Substitutions in a nanobody against a teleost Ig-like domain-containing protein

The target, an Ig-like domain-containing protein from Teleostei: MTPSICFLLCWLALPLQGLEIFNPEEVEYIRSNATATVGGSVTLGCGTVAPTIYIWGFTKPGTDNNVAVAHNYGLGPKVQAQFGSLGRIQLQENSSALVIEELQKDAAGMYTCQALFDTDEGARITFYFTRLEVEDN

The starting nanobody (both chains are numbered sequentially): EVQLVESGGGLVQTGDSLRLSCAASGSDFGATIMAWFRQAPGKQRELVARVIGGFSTRYADFAKVRFTISRDTAKQTVYLQMSSLRPEDTAVYYCAVKAYLGFYWGQGTQVTVSS

Structure prediction before any mutation:
Amino acid sequence: MTPSICFLLCWLALPLQGLEIFNPEEVEYIRSNATATVGGSVTLGCGTVAPTIYIWGFTKPGTDNNVAVAHNYGLGPKVQAQFGSLGRIQLQENSSALVIEELQKDAAGMYTCQALFDTDEGARITFYFTRLEVEDN
Amino acid sequence: EVQLVESGGGLVQTGDSLRLSCAASGSDFGATIMAWFRQAPGKQRELVARVIGGFSTRYADFAKVRFTISRDTAKQTVYLQMSSLRPEDTAVYYCAVKAYLGFYWGQGTQVTVSS
């Protein structure tokens, strides 16, 4: 009878250490909807607790093409200029929210914020999905 | 897709220092996490250090005193400064990156520390 050998061998066979941060299977997903008007403005939220870092992405309706649009990695906001077809995209210094002004019809789609929290117990990621509809005037 | 180019490994003596570099290139608007892992002969791959965003760092216990991770966000390059190297630090060192989408590994660079 050697049940303790099984437990020791199981511990010695643990998977690669530290990979949990690169495989966020234990993530939170929060979904919402928003509606705005062509030429108007919208603010899309990324939670109420300030993350260590965050990054926003966009997926055009009917596609799987999810692309990064804007982020703040703790060194100030950065926005990719080639996404002007959505409207005027902005991030503010003290907010993780995505602001789109002068909205274009093509701004309709799925917006994803990845909010990453670097805690003493490890890193955690919350995904905020907002489906944006843009209506004509 | 992200591509990773590692450099800086080699053969050194106990007590020496080495600096590893890994440059990430490609789409995805910059890496969210950059990290170094290592794999010694007969052992599993283990985290050495990681940086989240531009400044949030964590280290494995064996690395806390002797190793420093840093990142040049403009160049999307991560460094590992290794000091007071010991024979037990002998391993293949791997750069790893979490992009906006996906996880990427470098091919590894050998570090060998002789007595």

All structures and binding outcomes here are computed, not measured.

1. The starting nanobody is the first template, the design a mutant is made from and compared with. What does changing F to M at position 29, G to D at 30, S to Q at 56 and F to V at 103 do to its predicted affinity? It lowers it sharply, and no reliable complex emerges. In the template's CDR1, F29 lies against target A68 to H71, and the G30 backbone hydrogen-bonds to target Y73. S56 in CDR2 bonds to target D118, and F103 in CDR3 touches target F22. Losing aromatic surface may hurt, but no substitution can be singled out.

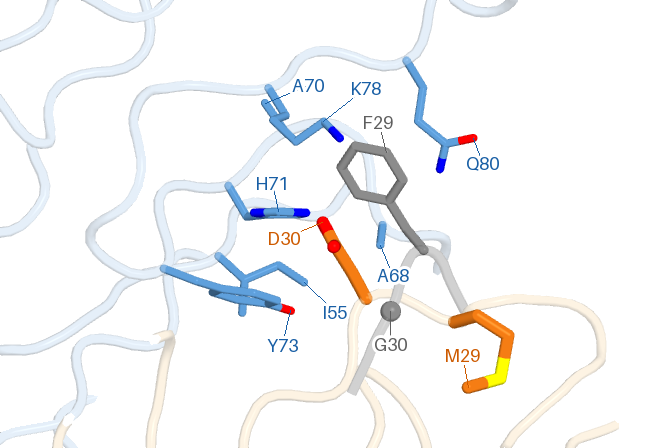
F to M at 29 and G to D at 30, overlaid on the template's pose near target A68, H71 and Y73, with old side chains gray, new ones orange and target residues blue. Dashes in these pictures mark polar contacts in a single prediction; only those that persist from model to model count as bonds in the text.

2. Does changing S to G at position 56 and Y to L at 100 reduce predicted affinity? Yes, greatly, leaving no trustworthy pose. The template's Y100, in CDR3, nestles among target I55, G57, N66, V67, A68 and Q114, with hydrogen bonds to G57, N66 and Q114. Leucine probably cannot fill that site, while glycine lacks the hydroxyl that S56 offers target D118.

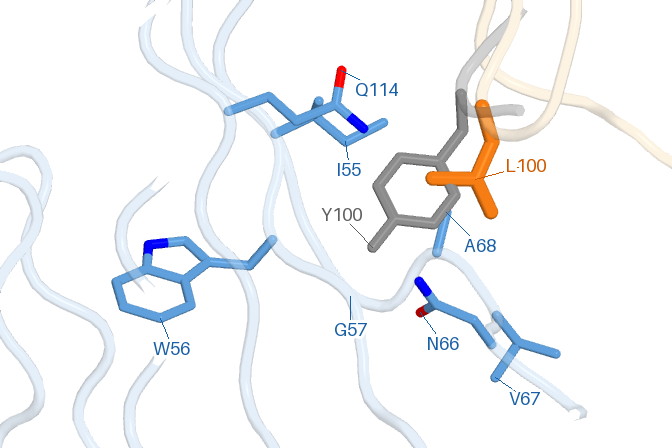
Y to L at 100, overlaid on the template's pose near target I55, G57, N66 and Q114.

3. If we swap A to N at position 96 and F to S at 103, is the binder predicted to hold on any differently? Yes, it loses much of its hold, and its placement becomes uncertain. Serine gives up the ring that meets target F22. A96, at the base of CDR3, has no lasting target contact, so any harm from asparagine may be indirect.

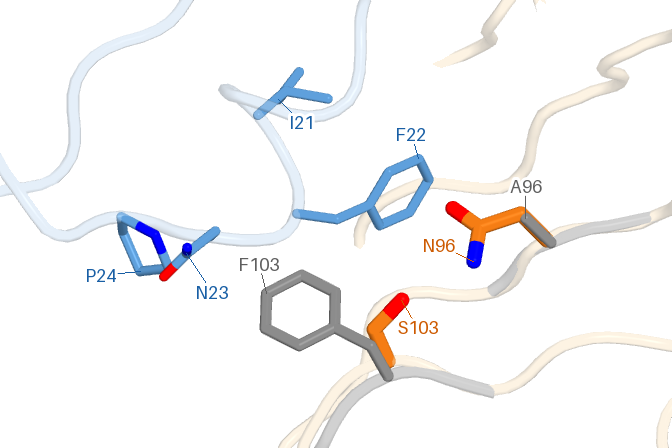
F to S at 103 and A to N at 96, overlaid on the template's pose near target F22 and N23.

4. Say we engineer F to N at position 29, G to A at 30, G to R at 54 and F to Y at 55. Is the prediction a gain, a loss or no real change? A large loss, with no dependable pose. The template's G30 and G54 both bond to target Y73 through their backbones, and F55 rests on target G74. Arginine may crowd this target loop, and asparagine removes the broad nonpolar face of F29.

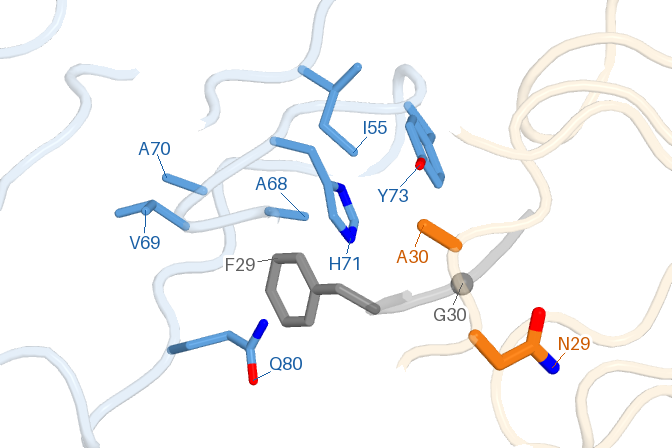
F to N at 29 and G to A at 30, overlaid on the template's pose near target A68, H71 and Y73.

5. What is the net effect on predicted binding of G to T at position 30, F to Y at 55, Y to F at 100 and L to R at 101? A large net loss. T30 trades a backbone bond for packing against target I55 and Y73, Y55 moves to target L75, and R101 bonds to target N65 where leucine touched N66. F100 retains only target N66 and Q114 and makes none of tyrosine's hydrogen bonds, a plausible cause. The binder's F29 also leaves target A68, A70 and H71.

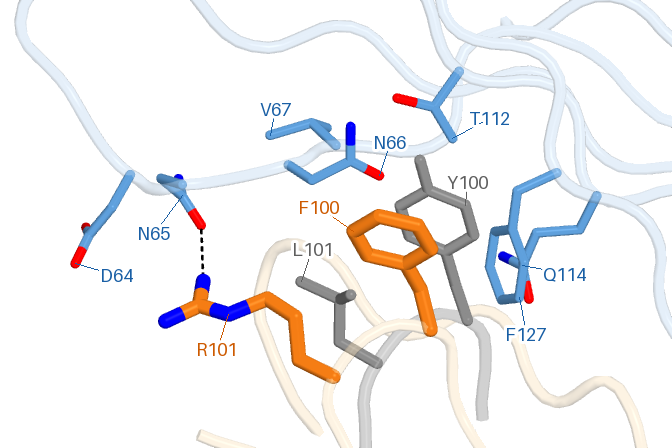
Y to F at 100 and L to R at 101, near target N65, N66 and Q114.

6. What do I to Q at position 33 and R to K at 50 do to predicted affinity? They lower it steeply, and the complex cannot be modelled with confidence. I33 in CDR1 sits on target I21, F22 and L116, a greasy patch ill suited to an amide. R50 in CDR2 forms a salt bridge with target D118; lysine keeps the charge but may lack the reach.

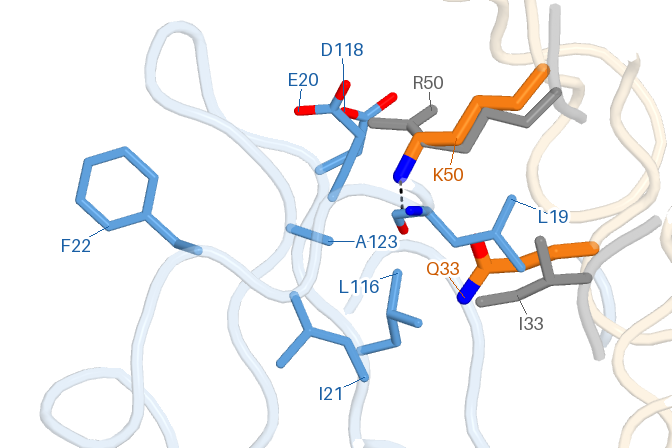
I to Q at 33 and R to K at 50, near target I21, F22, L116 and D118.

7. Does changing I to F at position 33 and R to N at 58 reduce predicted affinity? Yes, heavily, and no convincing pose remains. The template's R58, in CDR2, pairs with target D118 and D120 and bonds to the target's T119 backbone. Short, neutral asparagine cannot replace those salt bridges, and phenylalanine may be the wrong shape for isoleucine's niche.

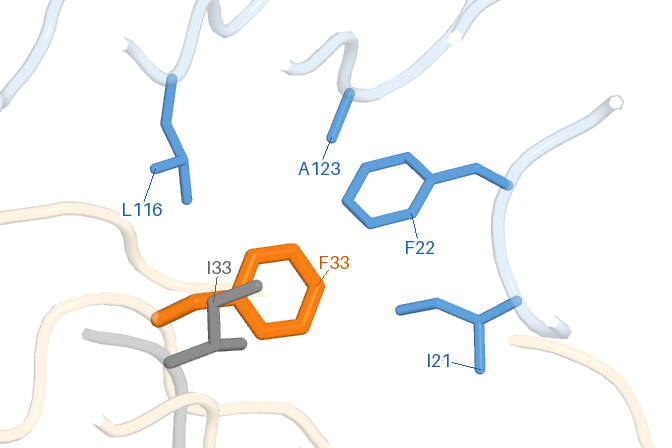
I to F at 33, near target I21, F22 and L116.

8. If we swap R to Y at position 50 and F to S at 55, does the modelled hold change? Yes, it weakens. Y50 still touches target I21 but forfeits the salt bridge to target D118, while S55 no longer rests on target G74. Either loss could matter, and the binder's T32 also slips off target Y73.

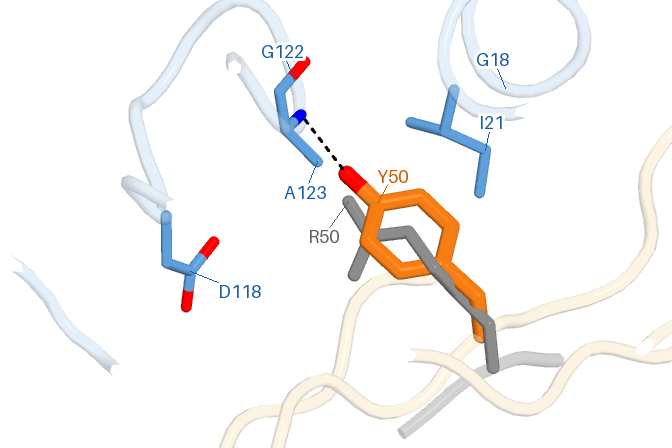
R to Y at 50, near target I21 and D118.

9. Say we engineer G to L at position 30, T to S at 32, Y to W at 100 and L to Y at 101. Gain, loss or no real change in predicted binding? A gain, and this mutant becomes the template. L30 packs against target I55, A68 and H71, while the binder's F29 withdraws from A68, A70 and H71. S32 exchanges packing on target I53 and Y73 for a hydrogen bond to target Q114. W100 occupies much of tyrosine's site, adds target W56 and bonds to the target's N66 backbone. Y101 reaches target F127 and F129, and the binder's A31 and framework R71 now bond to target Y73. Fuller coverage of nonpolar strand surface probably helps, though the credit cannot be divided.

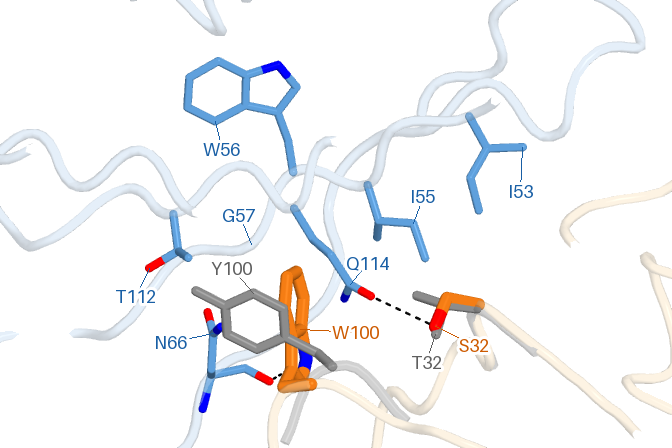
Y to W at 100 and T to S at 32, with the old binder overlaid on the new pose near target I55, W56, N66 and Q114.

10. What is the net predicted effect of L to I at position 30, I to H at 33, F to Y at 55 and Y to L at 101? A large loss in binding, with no credible pose. Histidine brings polarity to target F22, P24 and L116, and leucine removes the ring against target F127 and F129. The subtler substitutions may also disturb packing, at target I55 for position 30 and target L75 for position 55.

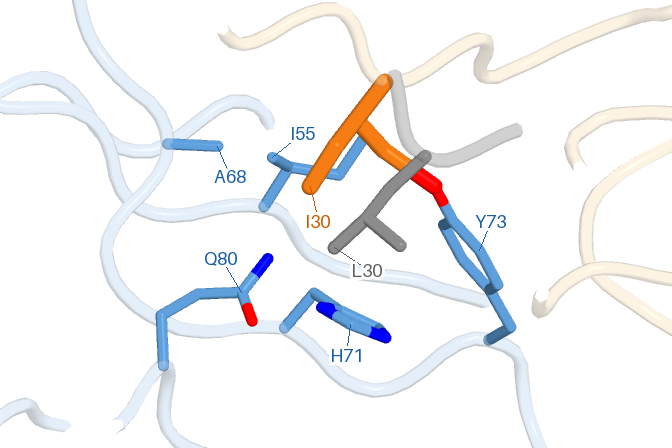
L to I at 30, near target I55, A68 and H71.

11. What do A to P at position 31 and G to D at 53 do to predicted affinity? They cut it severely, leaving the pose unresolved. The template's A31 bonds to target Y73 through its backbone, which proline would stiffen. G53 in CDR2 only grazes target I53 and Y73, and aspartate may force a charge into a tight, largely nonpolar gap.

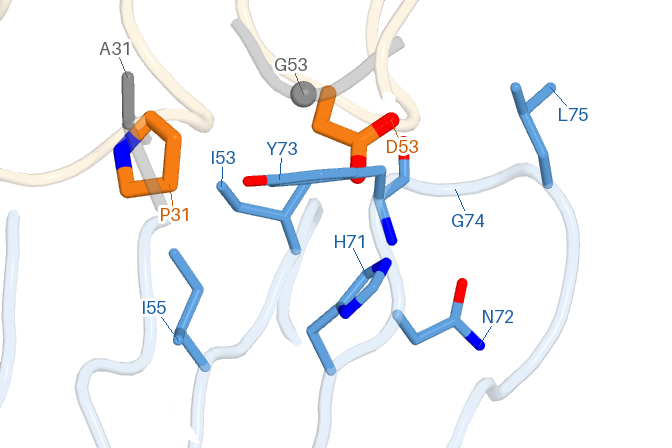
G to D at 53 and A to P at 31, overlaid on the template's pose near target I53 and Y73.

12. Does changing G to A at position 54 and K to R at 98 reduce predicted affinity? No, it raises it, and both substitutions enter the template. A54 keeps the backbone bond to target Y73 and adds packing against Y73 and L75, so a methyl group seems to fit. In CDR3, lysine touched only target I125, whereas R98 also meets target F22, perhaps helped by its flat guanidinium group. The binder's W100 gains target T112 as well.

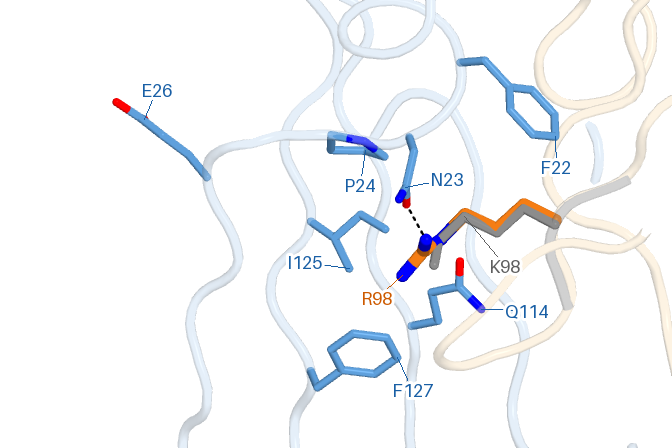
K to R at 98, near target F22 and I125.

13. If we swap L to F at position 30 and R to L at 98, is the binder expected to hold on differently? Yes, less well. F30 keeps target I55 but loses A68 and H71, and the shorter L98 keeps target F22 but misses I125. The binder's D28 and R71 also lose their bonds to target A68 and Y73, respectively. Shape and reach appear to count for more than greasiness.

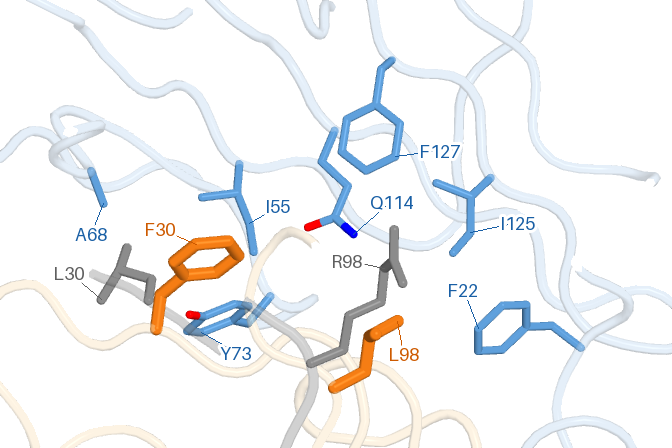
L to F at 30 and R to L at 98, near target F22, I55, A68 and I125.

14. Say we engineer R to M at position 98 and Y to H at 101. Which way does predicted binding go? It is a loss. M98, like leucine, touches target F22 without I125. The smaller, more polar H101 finds no stable partner, abandoning target F127 and F129, and the binder's W100 loses target I55. CDR3 as a whole seems less well seated.

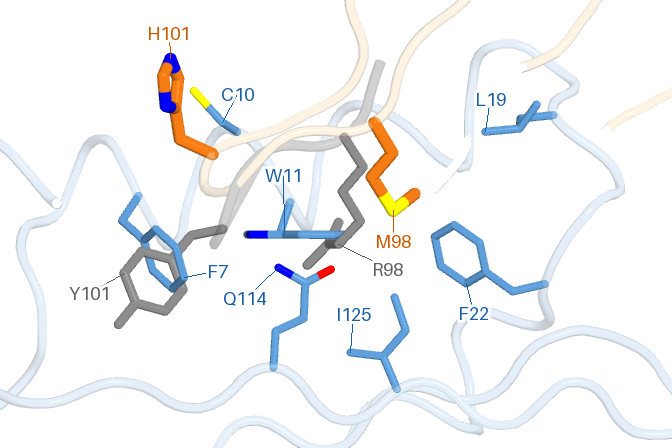
R to M at 98 and Y to H at 101, near target F22, Q114 and I125.

15. What is the net effect on predicted binding of D to I at position 28, A to S at 35, A to L at 54 and W to L at 100? A large net loss, with a shifted pose. I28 loses the backbone bond to target A68, S35 stays out of contact, and L54 touches target Y73 and L75 without alanine's backbone bond. L100 picks up target F127 but leaves I55, W56, G57, A68 and Q114, again suggesting that leucine is too small here. The salt bridge from binder R50 to target D118 also breaks.

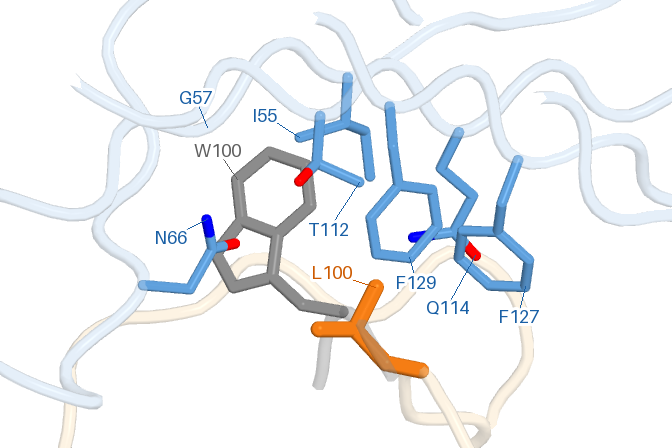
W to L at 100, near target I55, G57, N66 and Q114.

16. What do A to P at position 31 and G to R at 102 do to predicted affinity? They raise it, giving a new template. P31 preserves the backbone bond to target Y73, and position 102 in CDR3 has no persistent contact before or after. The contacts do not explain the gain, though stiffer loops might. Proline's acceptance here points to D53 as the likelier problem in mutant 11.

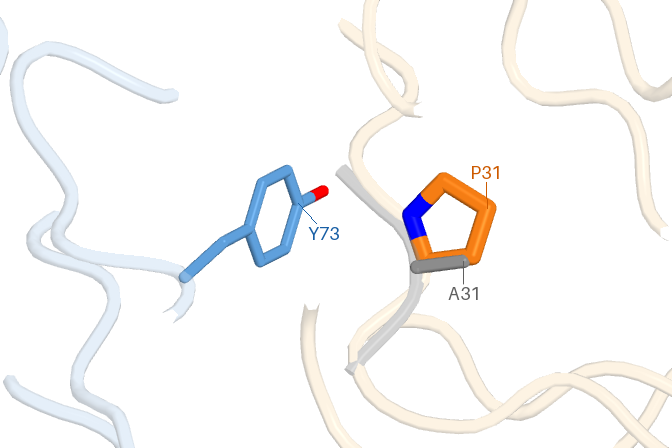
A to P at 31, beside target Y73.

17. Does changing D to N at position 28 and F to I at 103 reduce predicted affinity? No, it stays about level, and the template is kept. N28 touches target V67 as aspartate did, while I103 keeps target F22 and adds N23. Neither the charge at 28 nor the ring at 103 appears essential.

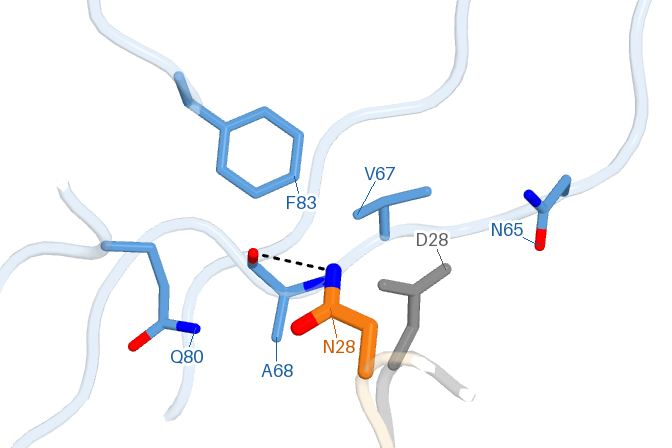
D to N at 28, near target V67 and A68.

18. If we swap L to F at position 30, P to E at 31, I to F at 52 and Y to E at 101, does the predicted hold change? Yes, it weakens greatly. F30 trades target H71 for N66 and V67, and F52 in CDR2 leaves target I53 while adding I21, F22 and A123. E31 loses the bond to target Y73, as does the binder's R71. E101 sets a charge against target F127 and loses F129. The new packing apparently cannot offset these losses.

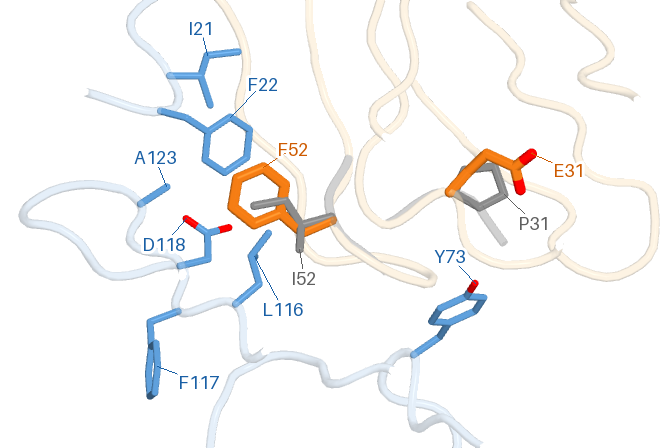
I to F at 52 and P to E at 31, near target I21, F22, Y73 and L116.

The best design is mutant 16, which has a confidently modelled interface and is predicted to bind far better than the start: EVQLVESGGGLVQTGDSLRLSCAASGSDFLPSIMAWFRQAPGKQRELVARVIGAFSTRYADFAKVRFTISRDTAKQTVYLQMSSLRPEDTAVYYCAVRAWYRFYWGQGTQVTVSS

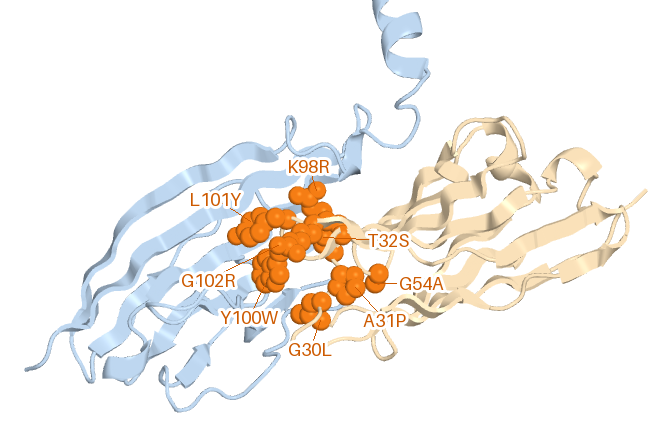
The final complex, with the target pale blue, the binder pale orange and side chains that differ from the start as orange spheres.

Although substitutions were always tested in groups, the predictions favor a consistent pattern. The target's strand face takes a large aromatic with a hydrogen-bond donor at binder position 100, best tryptophan, against I55, G57, N66 and Q114. It also takes the binder's L30 against I55, A68 and H71, S32 at Q114, and Y101 against F127 and F129. The binder's I33 and I52 suit the nonpolar patch around target L116, and its long R98 spans target F22 and I125.

Target D118 favors the binder's R50 and R58, supported by S56. The target's Y73 loop favors backbone bonds from binder P31 and a small A54, with F55 and R71 alongside. The predictions argue against shrinking position 100, removing those arginines, placing phenylalanine at 30 or polar groups at 33, and adding acids at 31, 53 or 101.